# A minibinder against a Croceicoccus minor tail protein

The starting design is a 66-residue minibinder that pairs its second strand with a strand of the Croceicoccus minor tail protein and rests its first helix on the adjoining surface. All structures and binding effects here are computed, and only experiments could confirm them.

Target sequence: MPAPEIDALPPVPLRTEAAGTFTPKAETFLDSLDTFRMQVNAFGDYLDSYTPEGSPTQEWAPNWTGDASWYLPVTSAMTIDQGNAQIGTGTITVEKSTNAAPGTFVSASLPVTLEAGAWLKVTASGVSGFCATHLVKL

Starting design: SYLIFDRPLVFPKSTPLKEVEDALMREAERVVREDPNVEVLMMSIVVEKASPYIDATITFRKRLPQ

Folding the sequences together gives this model.
């Protein structure tokens, strides 16, 4: 659903305009303000209730200033995919474990399916300055 | 309401990564077992080139009354 529109305000009256022009423009401008207020409120209501279709129900943004590993415990079976593209330098690798052997990691690629009781491991290597990635639950 | 807190653990750099991972998972299990209001949010392991140590952290969330 598209967001509610907010109409352009009428031209602002200028003090350099003649009185016959200034007064009608000022009245038109002032009359428009209540409509503008209502449109801003409608947009605010839209934002307050907005639940975009396909939005992630859960997401993570692991980030690093040097080489490190980030580990996520999985409490309910889920599939995790790449969200926004990686920011910064370095190589990001993904591994997962299983419910039966939660401390044993094997190579994985996104999107990755994870069992409840498993872990996701995300490692950043070759980081110079900053690295971040974005993970989303499908 | 919640409190987020970290539990740092430090290991000699020579410690195999598998042993560090296992130690973190055991500590995480112990903390959660001892306090049912606590859950694990994440863990991190940092191995800096110049450091003689492996610095690890378990991050928890504790549910607080009220």
């Amino acid at each position: 659903m598209p967001a509610p529109e907010i109409d352009a305000l009428p031209p602002v009256p200028l003090r350099t305009e003649a009185a016959g022009t200034f007064t009608p423009k000022a009245e038109t401008f002032l009359d428009s303000l209540d409509t503008f207020r209502m449109q801003v409120n409608a947009f605010g209501d839209y934002l307050d209730s907005y639940t975009p279709e396909g939005s992630p129900t859960q997401e993570w943004a692991p980030n690093w200033t040097g080489d490190a590993s980030w580990y996520l415990p999985v409490t309910s079976a889920m599939t995790i995919d790449q969200g926004n593209a990686q920011i910064g330098t370095g190589t990001i690798t993904v591994e997962k474990s299983t419910n039966a052997a939660p401390g044993t990691f094997v190579s994985a690629s996104l999107p990755v399916t994870l069992e409840a009781g498993a872990w996701l491991k995300v490692t950043a290597s070759g980081v110079s300055g900053f690295c971040a990635t974005h993970l989303v639950k499908l | 309401s919640y409190l987020i807190f970290d539990r740092p653990l430090v290991f000699p750099k020579s410690t195999p990564l598998k042993e560090v991972e296992d130690a973190l998972m055991r500590e995480a299990e112990r903390v959660v077992r001892e306090d049912p209001n606590v859950e694990v949010l994440m863990m991190s392991i940092v191995v800096e080139k110049a450091s003689p140590y492996i610095d690890a952290t378990i991050t928890f969330r504790k549910r607080l009354p009220q």

On the binder's strand, Met43 and Ile45 form backbone hydrogen bonds with target Tyr71 and Ser69, respectively. Both lie against Tyr71, and Met43 also meets target Trp119. Binder Val40, Met42 and Val46 touch target Pro73, Trp70 and Ala68, in that order.

On the binder's helix, Met25 sits against target Pro102, Gly103, Phe105 and Trp119. Binder Glu21 lies along target Tyr71 and Phe105, hydrogen-bonds to the tyrosine and forms a salt bridge with target Lys121. Binder Lys18 donates a hydrogen bond to the backbone of target Gly103.

## The paired strand and the neighboring helix

Round 1 makes the edit S44G, and predicted binding is essentially unchanged. Serine and glycine both just graze target Ser69 and Tyr71, so the hydroxyl at this strand position seems to add little. The starting design remains the parent sequence.

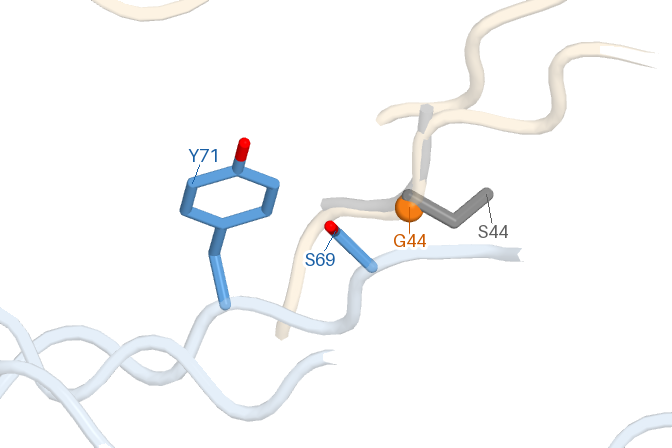
S44G beside target Ser69 and Tyr71, with the old side chain in gray, the new one in orange and target residues in blue. These views use one predicted model apiece and draw its polar contacts as dashes; the discussion ignores those that don't recur across predictions.

Round 2 combines M25E and M43I, for a large predicted loss. Both methionines touch target Trp119 in the parent sequence, and the variant cannot be placed reliably. A charge against aromatic rings or a shorter, branched side chain on the strand could be responsible.

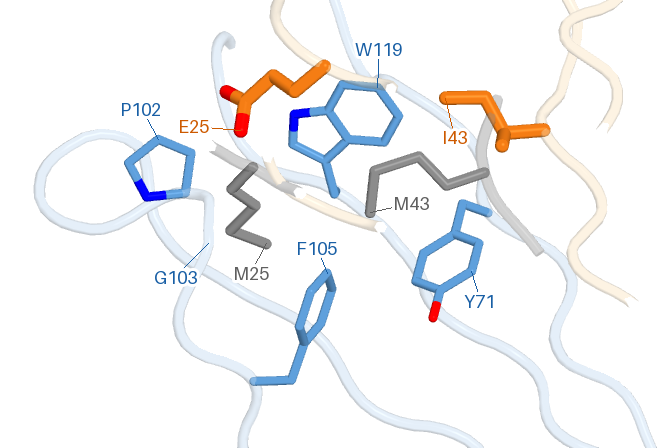
M25E and M43I with target Tyr71, Pro102, Gly103, Phe105 and Trp119.

In round 3, K18Q with E21R ranks far worse. No dependable binding mode emerges. Arginine would put a positive charge near target Lys121 in place of a salt bridge, and glutamine may not reach target Gly103, but the two effects are not separated.

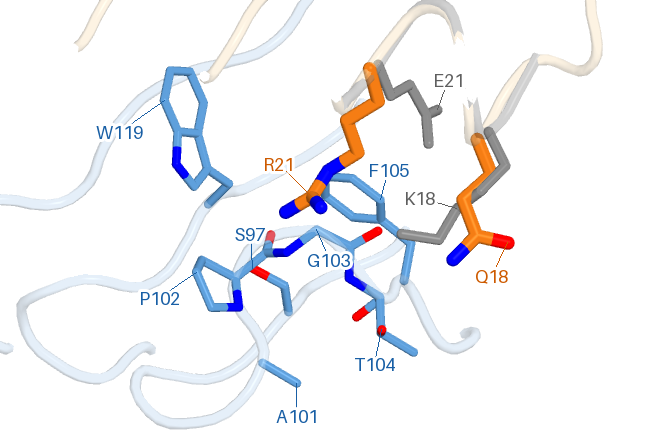
K18Q and E21R laid onto the parent's pose, near target Pro102, Gly103, Phe105 and Trp119.

Round 4 tests M25Q alone, which is predicted to impair binding severely. The binder's placement becomes uncertain. Glutamine is close to methionine in size, so its polar amide is the likely mismatch with target Phe105 and Trp119.

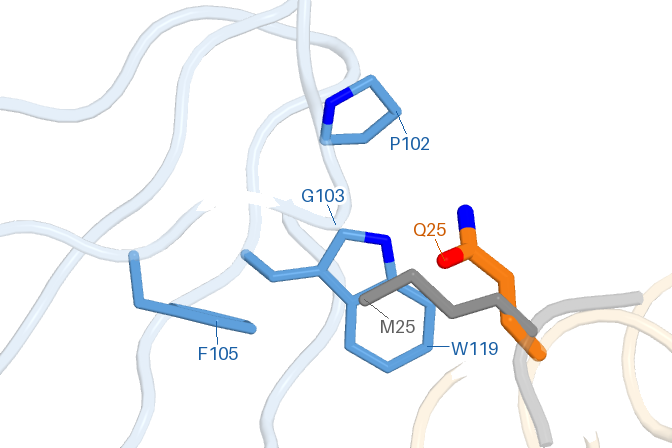
M25Q facing target Pro102, Gly103, Phe105 and Trp119.

With M43H in round 5, predicted binding is greatly reduced. The model yields no convincing complex. Flexible methionine can mold itself to target Tyr71 and Trp119, which a rigid, more polar imidazole probably cannot do.

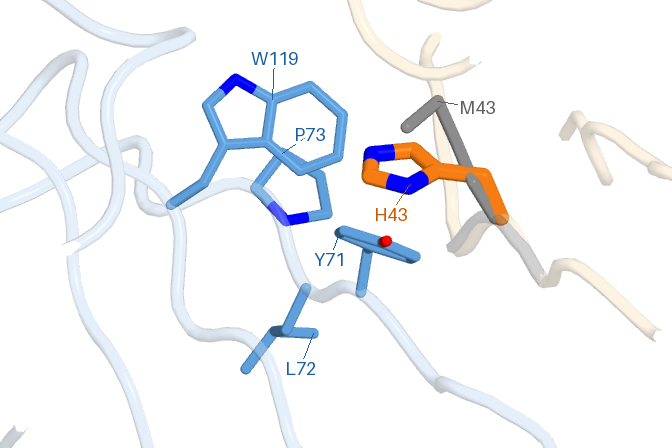
M43H overlaid on the parent's pose, with target Tyr71, Leu72, Pro73 and Trp119.

Round 6 introduces V40E and ranks far worse. Valine lies against target Pro73, while the variant has no well-defined position on the target. A carboxylate may lose water at this nonpolar spot without finding a partner.

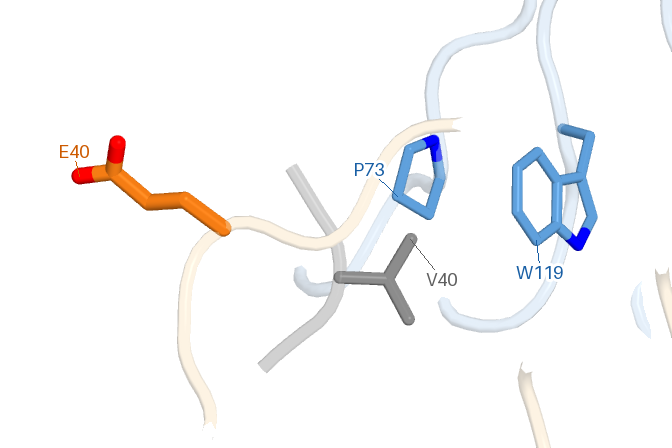
V40E placed on the parent's pose, beside target Pro73 and Trp119.

Round 7 pairs M42R with E48D and is predicted to improve binding. Arginine rests on target Trp70 as methionine does, and neither acid at binder loop position 48 makes a lasting target contact. A cation–π interaction is conceivable, but the contacts do not explain the gain or assign it to either edit. Both enter the parent sequence.

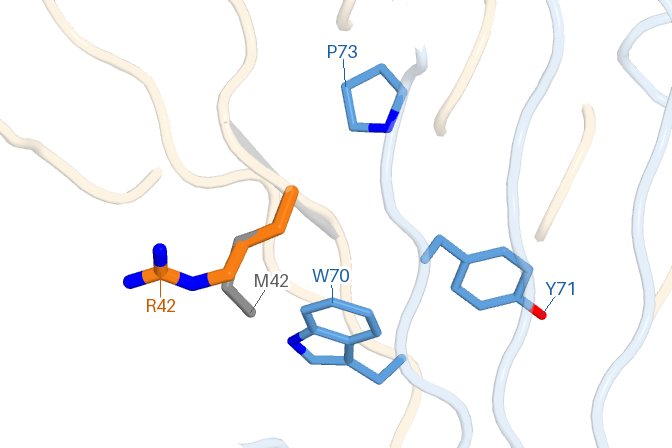
M42R with target Trp70, Tyr71 and Pro73, the old binder laid onto the new pose.

## The helix face toward target Lys121 and Phe105

Round 8, K18M with E21D, brings a large predicted loss. The bound arrangement is unresolved. Methionine cannot donate lysine's hydrogen bond to target Gly103, and aspartate, though still acidic, may be too short to engage target Tyr71 and Lys121. Either edit could account for the result.

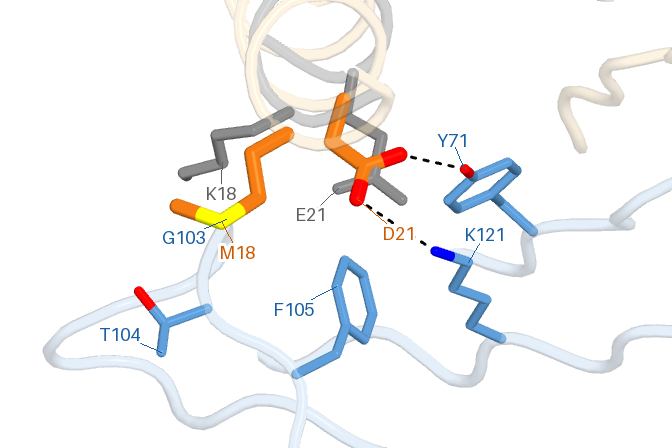
K18M and E21D near target Tyr71, Gly103, Phe105 and Lys121.

In round 9, L17K and K18L together rank far worse. Binder Leu17 only skims target Tyr71 and Lys121, whereas Lys17 hydrogen-bonds to target Ser69 but brings its charge close to Lys121. Binder Leu18 loses the bond to target Gly103, and binder Val46 leaves target Ala68. Repulsion and lost contacts plausibly outweigh the new bond.

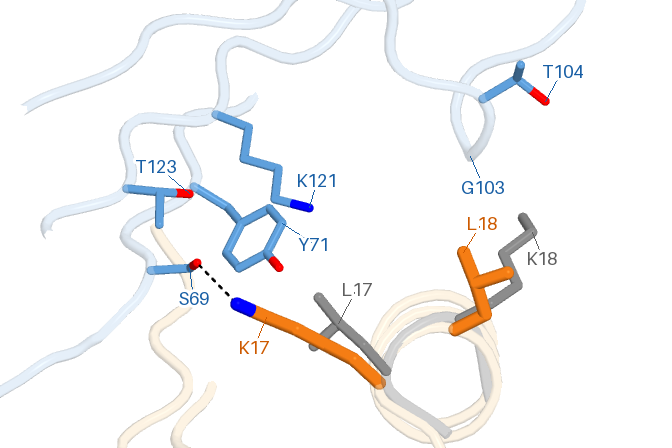
L17K and K18L with target Ser69, Tyr71, Gly103 and Lys121.

Round 10 makes M25F, and predicted binding is improved. Phenylalanine keeps the contacts with target Pro102, Gly103, Phe105 and Trp119, and its broad ring probably fits this ring-rich patch better. Binder Val40 now also reaches Trp119, while binder Arg42 and Val46 ease away from target Trp70 and Ala68. Phe25 is carried forward.

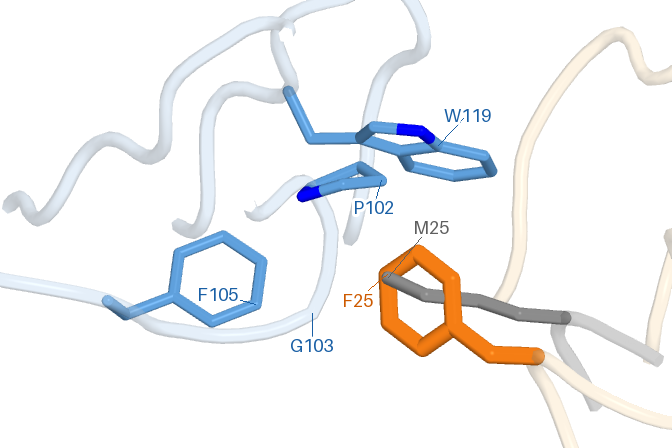
M25F against target Pro102, Gly103, Phe105 and Trp119.

## Around target Trp70, Pro73 and Trp119

Round 11 combines V40L and R42A, which are predicted to impair binding. Leucine still touches target Pro73 and Trp119, and alanine settles against target Trp70. On the helix, however, binder Glu21 loses contact with target Phe105, and binder Phe25 with target Pro102. The strand edits may shift the helix, though neither is tested alone.

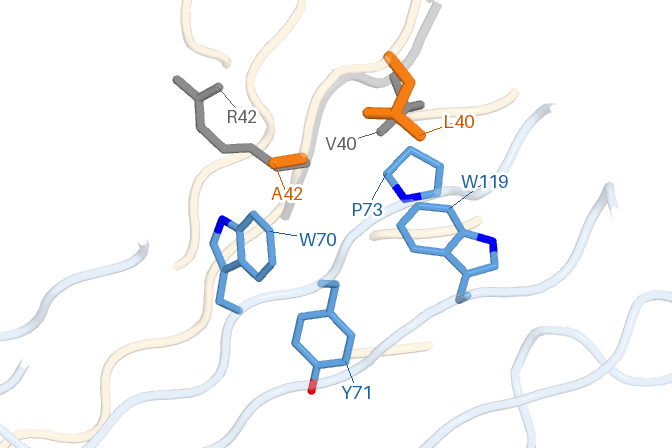
V40L and R42A beside target Trp70, Tyr71, Pro73 and Trp119.

For M43Q in round 12, predicted binding is sharply reduced. No trustworthy docking remains. Like histidine, glutamine offers a polar group to target Tyr71 and Trp119, which suggests that this site needs methionine's nonpolar surface.

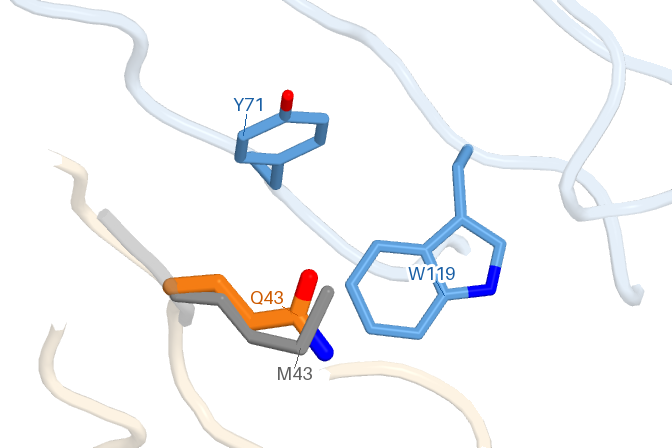
M43Q superimposed on the parent's pose, with target Tyr71 and Trp119.

Round 13 applies R42M and ranks about the same. Methionine restores close contact with target Trp70, which arginine now only brushes, but brings no predicted benefit. Arginine thus appears dispensable in this background, and the source of the round 7 gain stays uncertain. The parent sequence keeps Arg42.

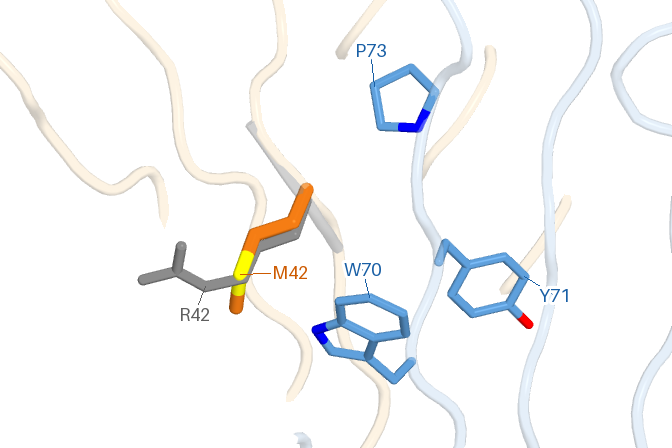
R42M next to target Trp70, Tyr71 and Pro73.

Round 14 tests F25L, giving a large predicted loss. Leucine retains target Trp119 but gives up Pro102, Gly103 and Phe105. Renewed contacts of binder Arg42 with target Trp70 and binder Val46 with target Ala68 do not compensate. Position 25 apparently needs the reach of methionine or phenylalanine as well as hydrophobicity.

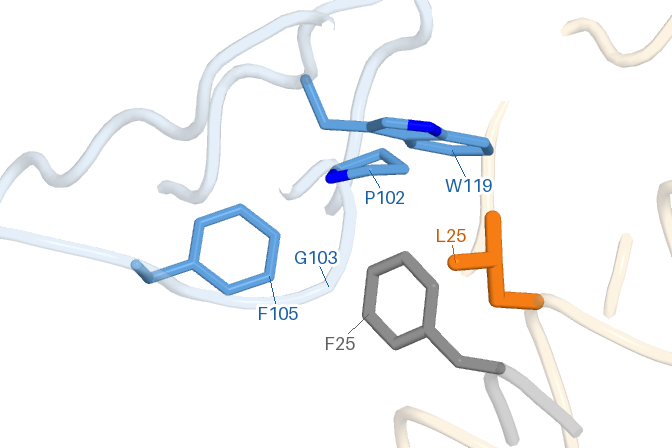
F25L with target Pro102, Gly103, Phe105 and Trp119.

In round 15, F25E is predicted to impair binding greatly. The variant finds no reliable seat on the target. As with glutamine, a polar end group seems poorly suited to the patch around target Phe105 and Trp119.

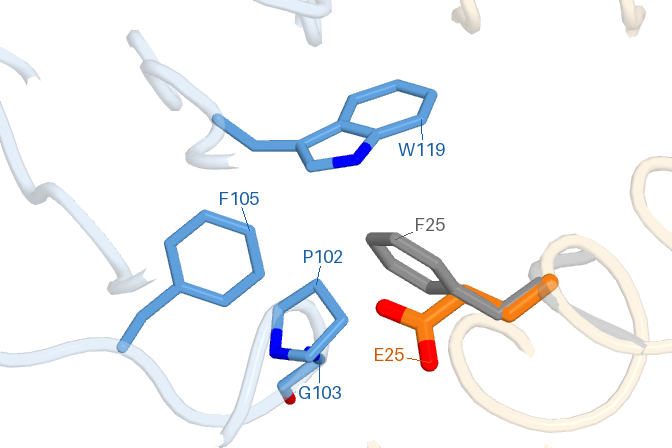
F25E laid onto the parent's pose, facing target Pro102, Gly103, Phe105 and Trp119.

Round 16 makes V40T, with little change in predicted binding. Threonine keeps the contact with target Pro73 and loses the one with Trp119. Since it shares valine's shape and glutamate does not, a compact, uncharged side chain may be enough here. Val40 stays in the parent sequence.

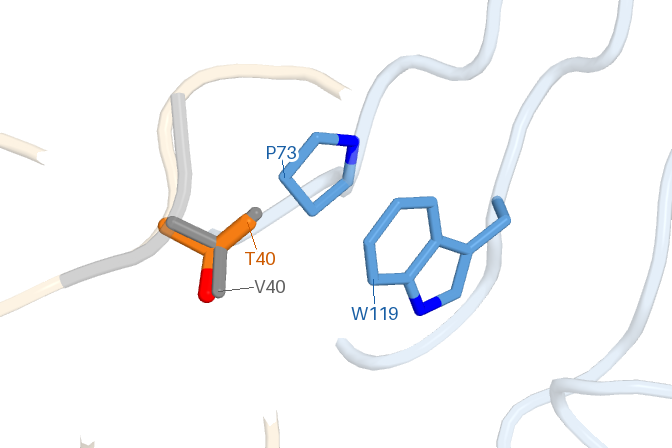
V40T beside target Pro73 and Trp119.

## Either side of target Tyr71

Round 17 introduces S44E, for a predicted gain. Where serine makes only glancing contact with target Ser69 and Tyr71, glutamate hydrogen-bonds to Trp64 in a target loop. Its length probably gives access to a partner that serine and glycine cannot reach. Glu44 joins the parent sequence.

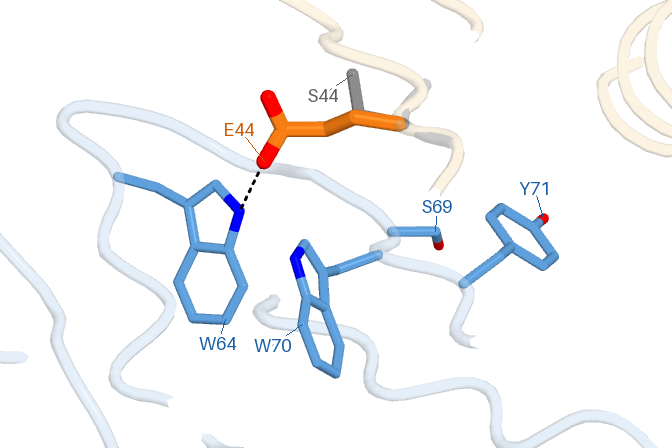
S44E with target Trp64, Ser69, Trp70 and Tyr71.

Round 18 pairs E21Q with F25L and ranks far worse. The modelled complex is too uncertain to read for contacts. Glutamine cannot form the salt bridge to target Lys121, but F25L alone already causes a large predicted loss, so the cost of E21Q is unknown.

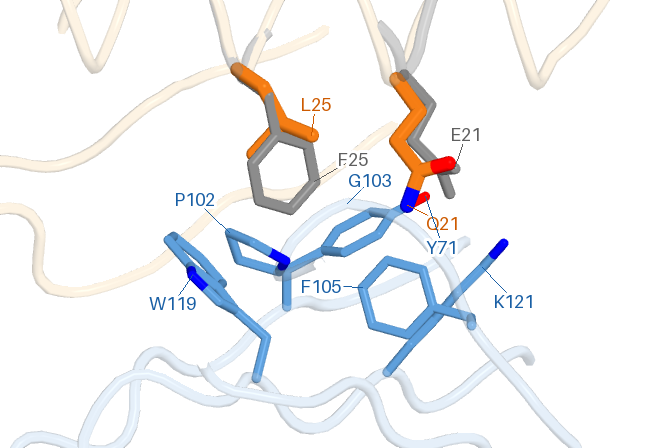
E21Q and F25L overlaid on the parent's pose, with target Tyr71, Phe105, Trp119 and Lys121.

## The whole interface

The best design is the round 17 sequence, carrying M25F, M42R, S44E and E48D. It ranks far better than the start, and its interface is predicted with confidence. It also shows a backbone hydrogen bond between binder Val47 and target Asp67.

Final design: SYLIFDRPLVFPKSTPLKEVEDALFREAERVVREDPNVEVLRMEIVVDKASPYIDATITFRKRLPQ

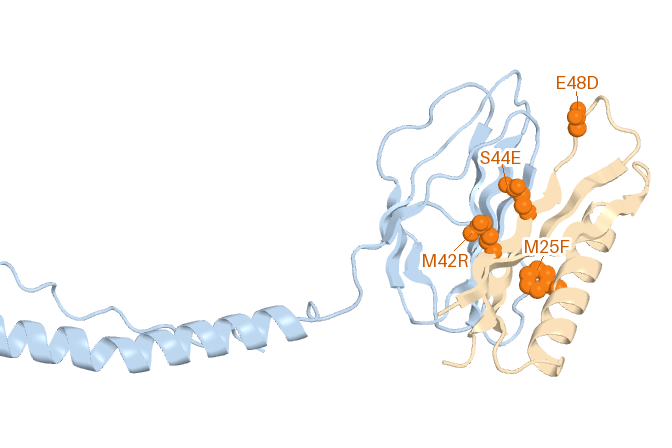
The final complex, with the target in pale blue, the binder in pale orange and side chains that differ from the start as orange spheres.

The predictions favor a binder whose backbone pairs with target Tyr71, Ser69 and Asp67 through positions 43, 45 and 47, and whose nonpolar side chains cover the surface around target Trp119. Binder position 25 does best with phenylalanine and accepts methionine, while leucine, glutamine and glutamate are strongly disfavored. Position 43 favors methionine over histidine or glutamine. Position 40 suits compact valine or threonine and disfavors glutamate, and position 42 accepts arginine or methionine.

Around this core, the predictions favor glutamate at binder position 44, within reach of target Trp64. They also support keeping binder Glu21 for target Tyr71 and Lys121, and binder Lys18 for target Gly103, although these two are only ever edited alongside another residue. The changes to avoid are polar groups at binder positions 25 and 43, shorter reach at 25, an acid at 40 and, more tentatively, positive charge beside target Lys121.